# Designing an antibody Fv against a Desulfovibrionaceae nonstructural protein

The target, a nonstructural protein from Desulfovibrionaceae (residues unprefixed): MKYLIVEDFSGQAVPFIFPRRVDHVDMFEQLPYGKVLSAGYVELQPDGTFDCYGGNAELQLKADPQKDSALLKEAFRKRPDHH

The starting Fv (heavy chain H:, light chain L:, each numbered sequentially): VH: EVQLVESGGGLVQPGGSLRLSCAASGFTLGDYRMNWVRQAPGKGLEWVGEIKKEPSGYTTHYAESVKGRFTISRDDSKNSLYLQMNSLKTEDTAVYYCARTLVILDPGPNLFFSLDPWGQGTTVTVSS VL: DIVMTQTPLSLSVTPGQPASISCKSSQSLVDSKGFNRLNWVLQKPGQSPQRLIYEVSKRASGVPDRFSGSGSGTDFTLKISRVEAEDVGVYYCMQNLGLTTFGQGTKLEIK

Folding the sequences together gives this model.
């Protein structure tokens, strides 16, 4: 999988995950957001964590594995089991 | 330094074929969309076509004037771009440039696109 | 295809004087995010083309501030505030909203 992290107009980081066959630049051009913060590749691990790596040379961006993984984990967090 | 160098130009008769090469150095060709642009003697620039990257399936687009006769290909492992020209006509006489699509990441809300670098060009003459 | 029309096709300018080049497109160059996909390219005598201005008004690295671009939609202008001898060449507008197309070029010469 590939990912982008973009900044919305309020300054909030918004992550996107998409298939590897989709180009990072092509995906970003479809988004209404203005600024790319990070780009790279992601693997979902069996324990539910995200392994972010690589980058995009055309965009001159490198993945920030620790920061980007935390953003993806927060974006896809399950609800607490209190039911 | 980023650089593009074209080769393979020459004299060919109408109806003939020719293959141009473009060698990239100082950057990884596979990361970029690439273009061919030509310039007939004493005339302006004419875009010939583009080829996209591997994630986009190496999709190509051509100017109407060359569609069906010209084929753009690339070999990213050799850092090289190619233009196969078939059924050549006298109006194909030109200097042929390769050029990289440069993506400019600006702190604004958009990506900006330009052509940079350009090669030095290779001359194709189609004459009886 | 988007047709790009430049005027004039030739300029002869005394050094130190201003120059202005018009570029008109057959349709709006505004993209889905509201930005104009219009560039200017310079080809100096005996040289390959080189980028000059991107997105209407943004100068490429190393381009002097005497070059300025303006316009939107279908009408664009390149201005040189004080022409110098090194500015001789052919100026092309170029769009990349659709399949890339160029204007016919404007040849700038020194009197």
């Amino acid at each position: 999988m590939k990912y982008l992290i973009v900044e919305d107009f309020s300054g909030q980081a918004v992550p996107f995950i998409f298939p590897r066959r989709v180009d990072h630049v092509d995906m970003f051009e479809q988004l209404p957001y203005g600024k790319v913060l990070s780009a790279g590749y992601v693997e979902l691990q069996p324990d539910g964590t995200f392994d972010c790596y690589g980058g995009n040379a055309e965009l001159q961006l490198k993945a920030d594995p620790q920061k980007d993984s935390a953003l993806l984990k927060e974006a896809f967090r399950k609800r607490p089991d209190h039911h | 330094e980023v650089q593009l160098v074209e080769s393979g130009g020459g004299l060919v008769q109408p109806g003939g074929s020719l293959r141009l090469s473009c060698a990239a150095s100082g950057f990884t060709l596979g990361d970029y969309r690439m273009n061919w642009v030509r310039q007939a003697p004493g005339k302006g620039l004419e875009w010939v076509g583009e080829i996209k990257k591997e994630p986009s399936g190496y999709t190509t687009h051509y100017a109407e004037s060359v569609k069906g006769r010209f084929t753009i290909s690339r070999d990213d492992s050799k850092n090289s771009l190619y233009l196969q020209m078939n059924s050549l006509k006298t109006e194909d006489t030109a200097v042929y440039y390769c050029a990289r699509t440069l993506v400019i990441l600006d702190p604004g809300p958009n990506l900006f696109f330009s052509l940079d670098p350009w090669g030095q060009g290779t001359t194709v003459t189609v004459s009886s | 295809d988007i047709v790009m029309t430049q005027t004039p096709l030739s300029l002869s300018v005394t050094p130190g004087q201003p120059a202005s080049i018009s570029c008109k497109s057959s349709q709006s160059l505004v993209d889905s995010k509201g930005f104009n996909r219009l560039n200017w390219v310079l080809q100096k005598p005996g040289q390959s083309p080189q980028r000059l201005i991107y997105e209407v008004s943004k100068r490429a690295s190393g381009v002097p501030d005497r070059f300025s671009g303006s316009g939107s939609g279908t009408d664009f202008t390149l201005k040189i505030s004080r022409v110098e001898a090194e500015d001789v060449g052919v100026y092309y507008c170029m769009q990349n909203l659709g399949l890339t197309t160029f204007g016919q070029g404007t040849k700038l010469e020194i009197k």

Nothing here was measured: all structures and outcomes come from computational prediction.

## The CDR-H1 edge and the target's glutamates

The first variant swaps H:aspartate 31 to leucine, H:tyrosine 32 to phenylalanine and L:arginine 37 to tryptophan. Predicted affinity is lower than for the starting design. Originally, H:Asp31 rests on Ala57, H:Tyr32 lies against Glu58, and L:Arg37 forms a salt bridge with Glu29. Tryptophan cannot replace that charge pair, a plausible cost, but the variant has no reliable pose to examine.

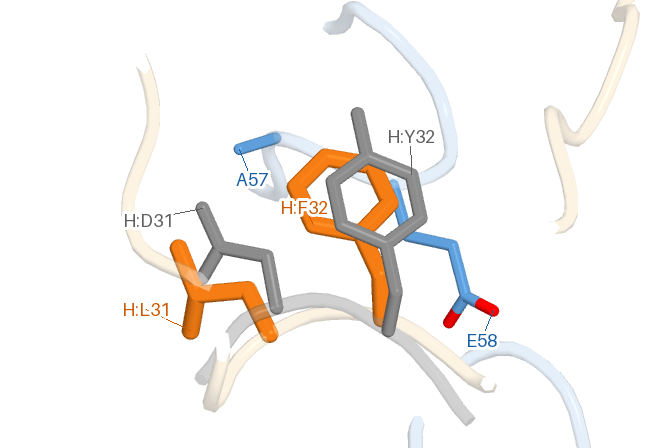
H:aspartate 31 to leucine and H:tyrosine 32 to phenylalanine beside Ala57 and Glu58, with old side chains gray, new ones orange and target residues blue. Only one of the repeated predictions is pictured each time, with dashes for its possible hydrogen bonds; only those that persist from model to model count as bonds in the text.

Again from the start, we swap H:aspartate 31 to arginine, H:valine 103 to asparagine and H:asparagine 110 to threonine. This is expected to reduce affinity greatly. H:Val103 normally packs against Glu58, while H:Asn110 only grazes Gly34. Making the valine polar or reversing the charge beside Ala57 could hurt, though the new contacts are uncertain.

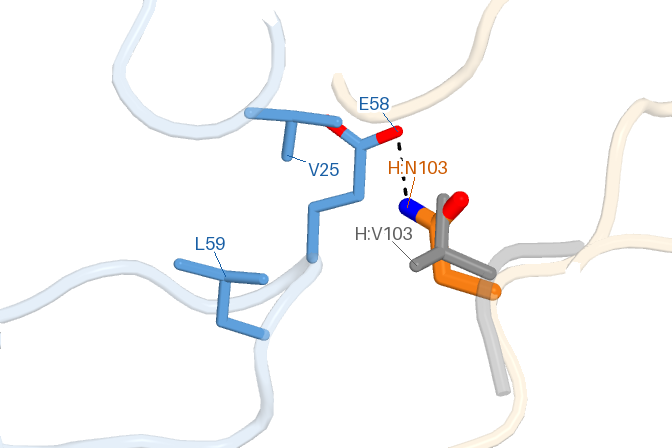
H:valine 103 to asparagine near Val25, Glu58 and Leu59.

## The loops facing Asp23 and Val36

Next come H:proline 55 to glycine, H:proline 109 to glycine and H:asparagine 110 to histidine. The variant comes out far ahead in the prediction and becomes the best design so far. The prolines simply leaned on Asp23 and Gly34; now H:Gly55 and H:Gly109 make backbone-to-backbone hydrogen bonds with Asp23 and Val36, respectively. H:His110 packs against Gly34 and Lys35, H:Leu111 reaches Val36, and L:Lys33 settles against Phe28 and Gly34. Proline is rigid and lacks an amide hydrogen, so removing it may let the loops pair with the target's backbone, although the three swaps cannot be credited separately.

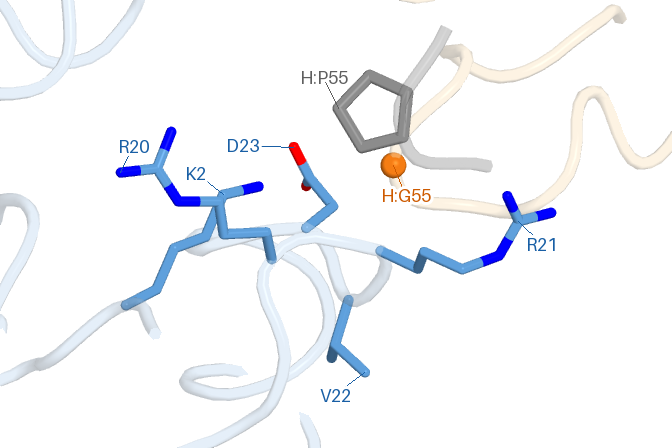
H:proline 55 to glycine beside Arg21, Val22 and Asp23.

To this design we add H:aspartate 31 to arginine, H:glycine 55 to lysine and H:histidine 110 to threonine. Predicted affinity is much lower. H:Arg31 contacts Ala57, but H:Lys55 loses the backbone bond to Asp23 and approaches Lys2, where like charges probably repel. H:Thr110 only skims Gly34 and Lys35, which histidine covered.

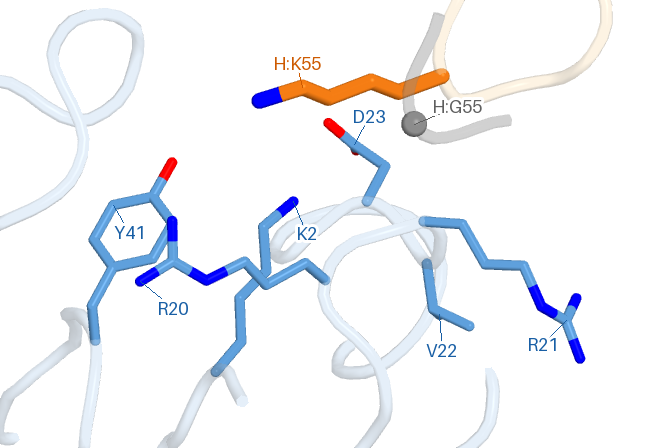
H:glycine 55 to lysine near Lys2 and Asp23.

Swapping H:glycine 55 to methionine, H:leucine 105 to valine and L:lysine 33 to isoleucine is predicted to impair binding severely. In the best design so far, H:Leu105 touches Leu61, and L:Lys33 hydrogen-bonds to the backbone of Phe28, Leu31 and Tyr33. An isoleucine side chain cannot donate such bonds. Without a dependable pose, that remains one possible explanation.

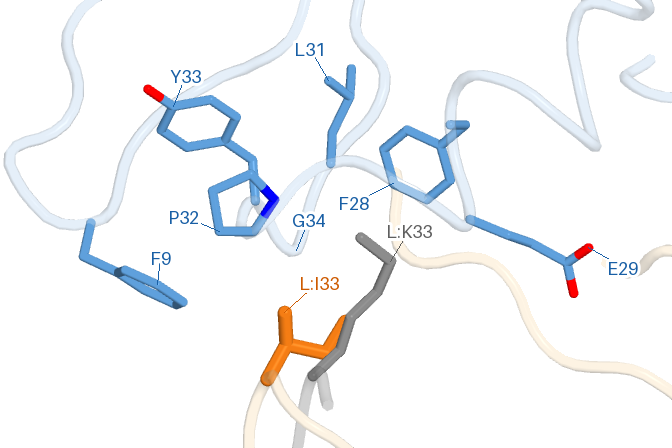
L:lysine 33 to isoleucine beside Phe28, Leu31 and Tyr33.

Another variant combines H:tyrosine 32 to arginine, H:lysine 53 to asparagine and H:glycine 55 to tryptophan. It comes out behind in the prediction. H:Lys53 formed salt bridges with Asp23 and Glu58, whereas asparagine offers only a hydrogen bond to Asp23. H:Trp55 trades the backbone bond for packing against Arg20, Arg21 and Asp23. H:Arg32 stays on Glu58 and H:Arg33 gains a bridge to Asp23, apparently without making up the difference.

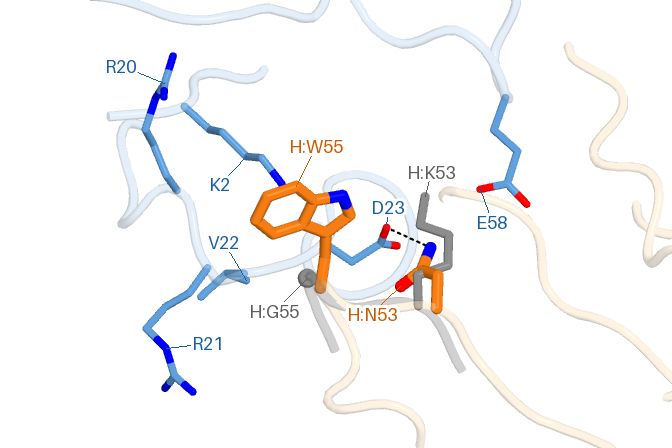
H:glycine 55 to tryptophan and H:lysine 53 to asparagine around Arg20, Arg21, Asp23 and Glu58.

With H:lysine 53 to alanine, H:glycine 55 to proline and H:glycine 108 to arginine, predicted affinity is far lower. The complex cannot be placed reliably, so we reason from the old contacts. Alanine cannot bridge Asp23 and Glu58, proline constrains the backbone that bonded to Asp23, and the arginine adds positive charge where H:Gly108 brushed Lys35.

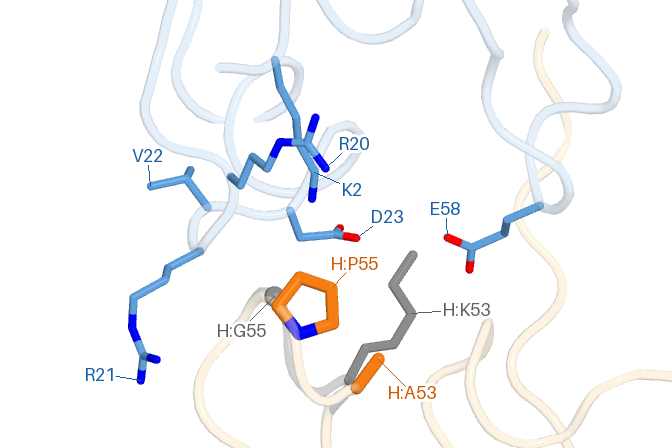
H:glycine 55 to proline and H:lysine 53 to alanine near Asp23 and Glu58, with the variant superimposed on the earlier pose.

Now consider H:glycine 109 to proline with L:serine 32 to valine. The pair is expected to reduce affinity sharply, and no trustworthy pose emerges. L:Ser32 hardly met Glu29, while H:Gly109 bonded to the Val36 backbone. Proline is therefore the likelier cause, though it is not tested alone.

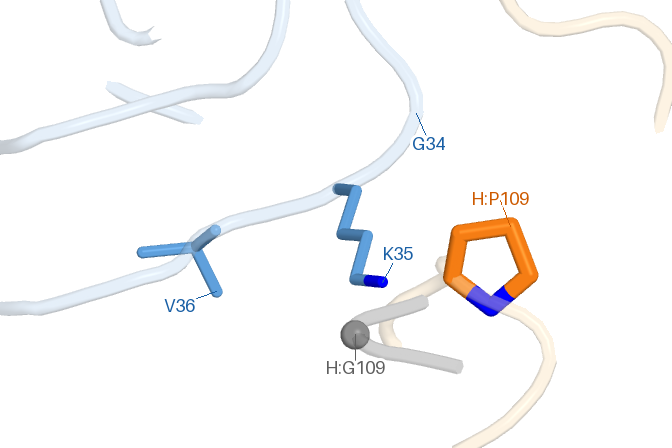
H:glycine 109 to proline beside Gly34, Lys35 and Val36.

## Asp23 and the neighboring helix

The next variant swaps H:glycine 55 to alanine and H:phenylalanine 113 to tyrosine. It is predicted to improve binding, and both swaps carry forward. H:Ala55 keeps the backbone bond and adds packing against Asp23. H:Tyr113 preserves the ring's contacts with Val25 and Glu29 and adds a hydrogen bond to Glu29, a natural partner for a hydroxyl. Either small addition may explain the gain, which comes despite L:Lys33 leaving Gly34.

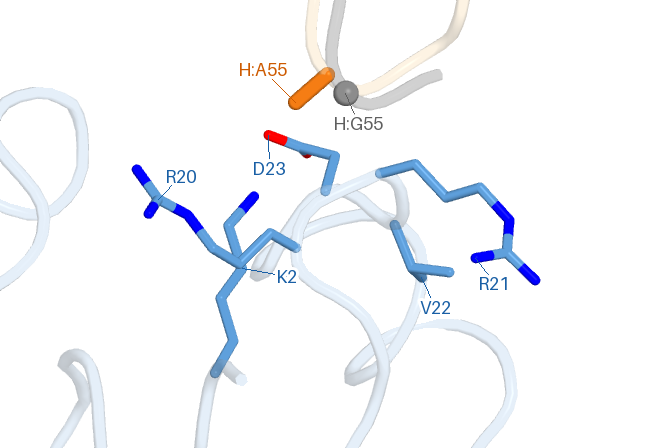
H:glycine 55 to alanine near Arg21, Val22 and Asp23.

From there, H:alanine 55 to glycine, L:leucine 97 to valine and L:glycine 98 to serine leave predicted affinity about the same and are not kept. Neither light-chain position steadily contacts the target. H:Gly55 now only grazes Asp23, and the H:Asp31–Ala57, H:Tyr113–Val25 and L:Arg37–Glu29 contacts disappear. These losses do not explain the level outcome.

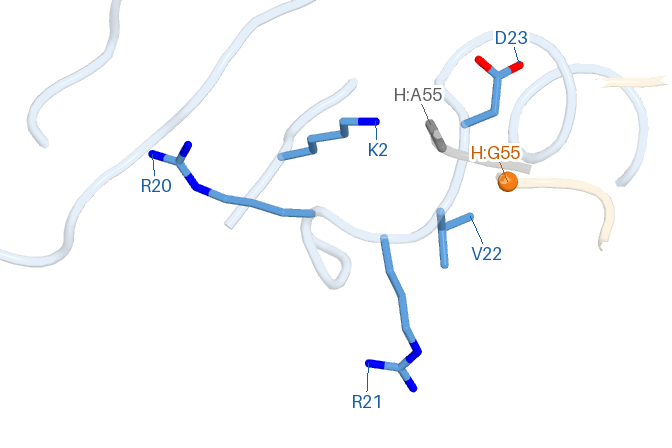
H:alanine 55 to glycine beside Arg21 and Asp23.

Pairing H:lysine 53 to asparagine with H:histidine 110 to tyrosine is expected to reduce affinity. H:Tyr110 retains Lys35 and adds Gly34, while H:Lys52 gains a salt bridge to Asp26. However, H:Asn53 again replaces the bridges to Asp23 and Glu58 with a hydrogen bond to Asp23. The repeated pattern suggests that this acidic pair prefers a positive partner.

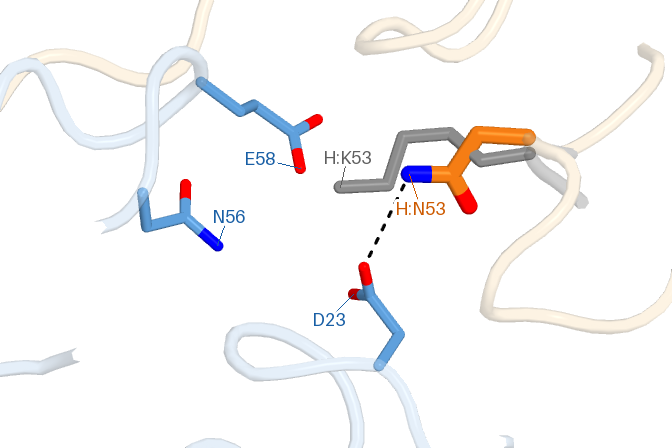
H:lysine 53 to asparagine near Asp23 and Glu58.

We then swap H:alanine 55 to valine, H:leucine 105 to isoleucine and H:leucine 111 to phenylalanine. This variant falls far behind in the prediction. H:Leu111 sat among Phe28, Val36 and Leu59; phenylalanine instead meets Val25, Phe28 and Glu29. H:Ile105 shifts from Leu61 to Leu59, and H:Val55 loses the backbone bond. All three positions remain hydrophobic, so shape seems to matter here.

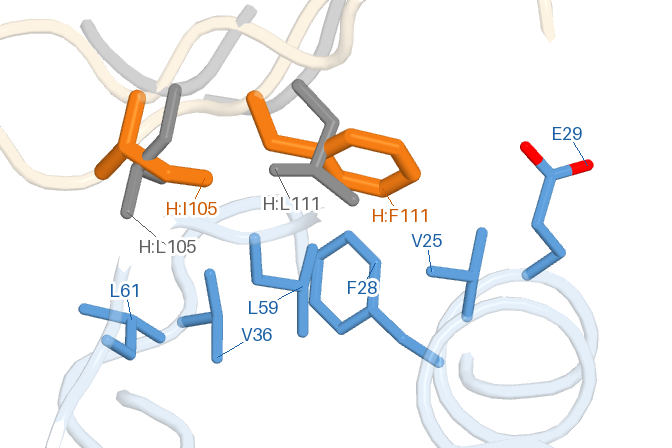
H:leucine 111 to phenylalanine and H:leucine 105 to isoleucine among Phe28, Val36, Leu59 and Leu61.

For H:alanine 55 to tyrosine plus H:tyrosine 113 to lysine, predicted affinity is much lower. H:Tyr55 leaves Asp23 for Lys2 and Tyr41, and H:Ser56 switches its hydrogen bond from Asp26 to Asp23. H:Lys113 forms a salt bridge with Glu29 but gives up the ring's packing, and H:Leu111 loses Val36. New charge pairs apparently do not repay this rearrangement.

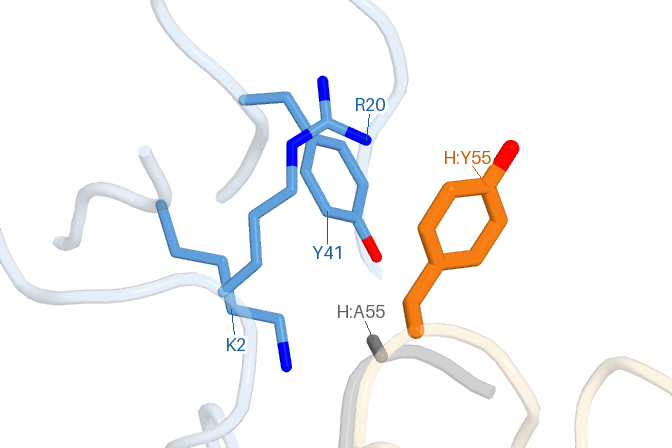
H:alanine 55 to tyrosine near Lys2, Arg20 and Tyr41, with the old binder superimposed on the new pose.

## The heavy-chain loops around the Phe28 patch

Take H:aspartate 31 to glutamate, H:glycine 109 to alanine and H:leucine 111 to asparagine. Together they are predicted to impair binding greatly. H:Glu31 still touches Ala57, but H:Ala109 loses the backbone bond to Val36. H:Asn111 keeps Phe28 while releasing Val36 and Leu59, and its polar amide probably suits this hydrophobic patch poorly.

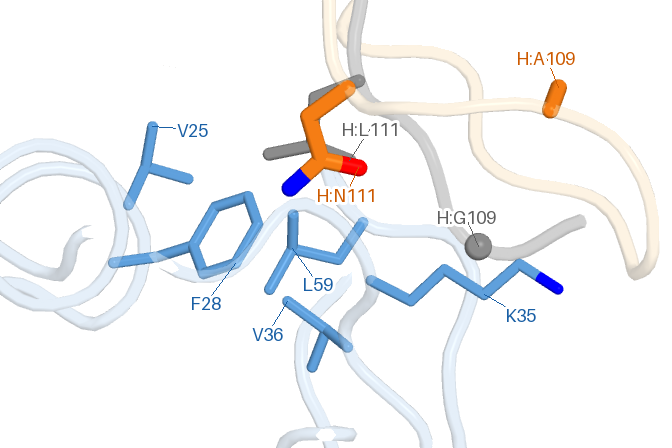
H:leucine 111 to asparagine and H:glycine 109 to alanine near Phe28, Lys35, Val36 and Leu59.

A variant carrying H:alanine 55 to glycine, H:glycine 57 to serine and L:leucine 97 to valine comes out roughly level in the prediction, so the best design so far stands. H:Gly55 retains the Asp23 backbone bond, and the other swapped positions make no lasting contact. The H:Asp31–Ala57, H:Tyr113–Val25 and L:Arg37–Glu29 contacts vanish again, suggesting that they are dispensable in this setting.

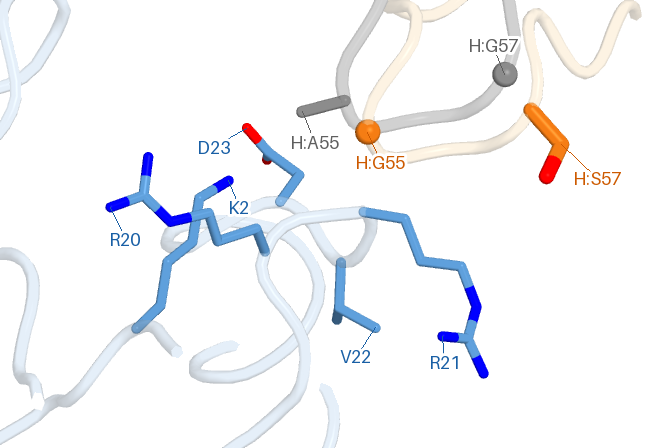
H:alanine 55 to glycine and H:glycine 57 to serine, shown with Arg21, Val22 and Asp23.

Next we swap H:tyrosine 32 to phenylalanine, H:arginine 33 to glycine and H:glycine 109 to arginine. The combination is expected to enhance affinity and becomes the best design so far. H:Arg109 preserves the backbone pairing with Val36, lies along Lys35 and adds hydrogen bonds to the backbone of Val36 and Leu37. H:Phe32 stays against Glu58. H:Gly33 gives up a salt bridge to Asp26, while H:Val103 gains Leu59 and H:Leu111 gains Val25. Arginine's reach and hydrogen-bond donors suit exposed backbone, but the other swaps may also contribute.

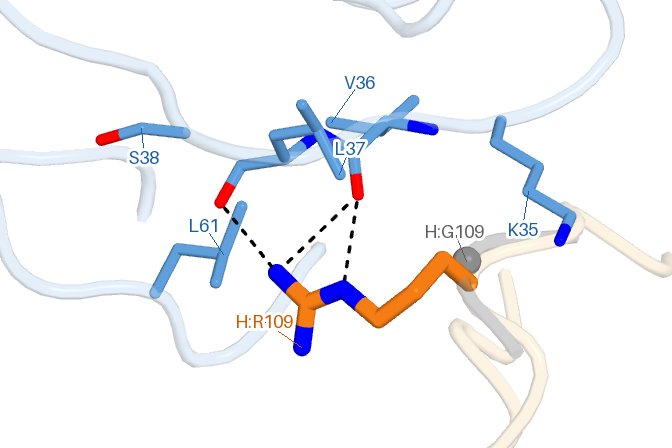
H:glycine 109 to arginine beside Lys35, Val36 and Leu37.

On that background, H:alanine 55 to tyrosine with H:arginine 109 to glutamate comes out far behind in the prediction. The new pose is uncertain. Tyrosine may crowd the spot where alanine met Asp23, and a carboxylate cannot donate arginine's hydrogen bonds to Val36 and Leu37.

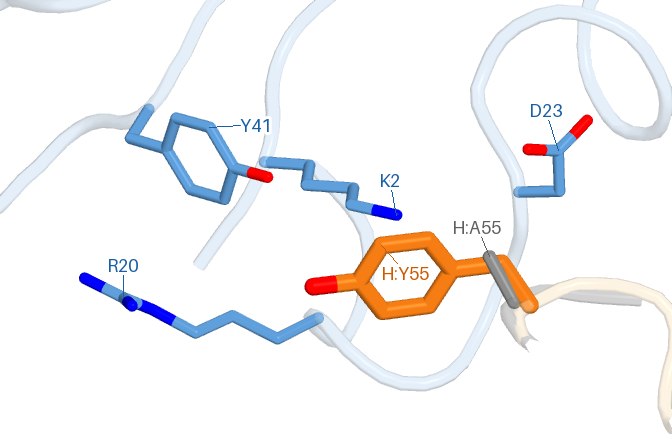
H:alanine 55 to tyrosine among Lys2, Arg20, Asp23 and Tyr41.

## The end of the Glu29 helix

Swapping H:tyrosine 113 to histidine and L:lysine 33 to asparagine makes predicted affinity much lower. H:His113 still hydrogen-bonds to Glu29 but loses Val25. L:Asn33 makes only glancing contact where lysine bonded to the backbone of Phe28, Leu31 and Tyr33, probably because it is too short. H:Ala55 regains its backbone bond to Asp23, which seems insufficient to compensate.

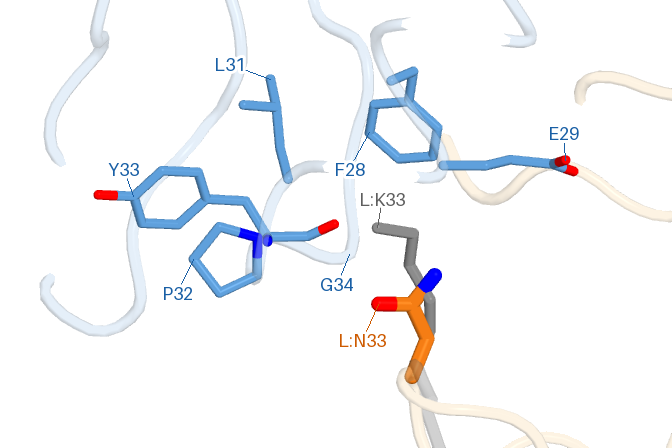
L:lysine 33 to asparagine beside Phe28, Leu31, Pro32 and Tyr33.

## The whole interface

The best design overall carries H:Phe32, H:Gly33, H:Ala55, H:Arg109, H:His110 and H:Tyr113. Its predicted affinity is far higher than that of the start, and its interface is modelled with confidence.

Its sequence: VH: EVQLVESGGGLVQPGGSLRLSCAASGFTLGDFGMNWVRQAPGKGLEWVGEIKKEASGYTTHYAESVKGRFTISRDDSKNSLYLQMNSLKTEDTAVYYCARTLVILDPGRHLFYSLDPWGQGTTVTVSS VL: DIVMTQTPLSLSVTPGQPASISCKSSQSLVDSKGFNRLNWVLQKPGQSPQRLIYEVSKRASGVPDRFSGSGSGTDFTLKISRVEAEDVGVYYCMQNLGLTTFGQGTKLEIK

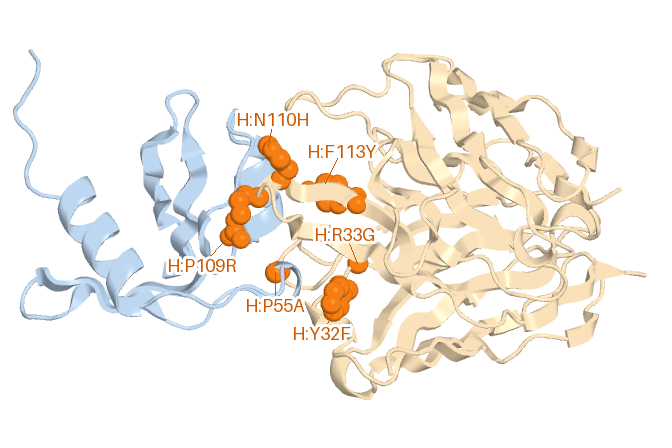
The final complex, with the target pale blue, the binder pale orange and side chains that differ from the start as orange spheres.

The predictions favor a fitted hydrophobic center surrounded by hydrogen bonds to the target's backbone. At the center, H:Leu111 meets Val25, Phe28, Val36 and Leu59, supported by the aliphatic H:Val103 and H:Leu105. Around it, long, positive donors at L:33 and H:109 reach the backbone from Phe28 to Leu37, joined by H:His110 at Gly34. The acidic residues are best served by lysine at H:53, between Asp23 and Glu58, and tyrosine at H:113, beside Glu29. At H:55, the predictions prefer a small residue, alanine or glycine.

They disfavor proline at H:55 or H:109, larger side chains at H:55, a neutral H:53, a shortened L:33, and a polar or aromatic replacement for H:Leu111. Because every variant combines swaps, each of these preferences is an inference.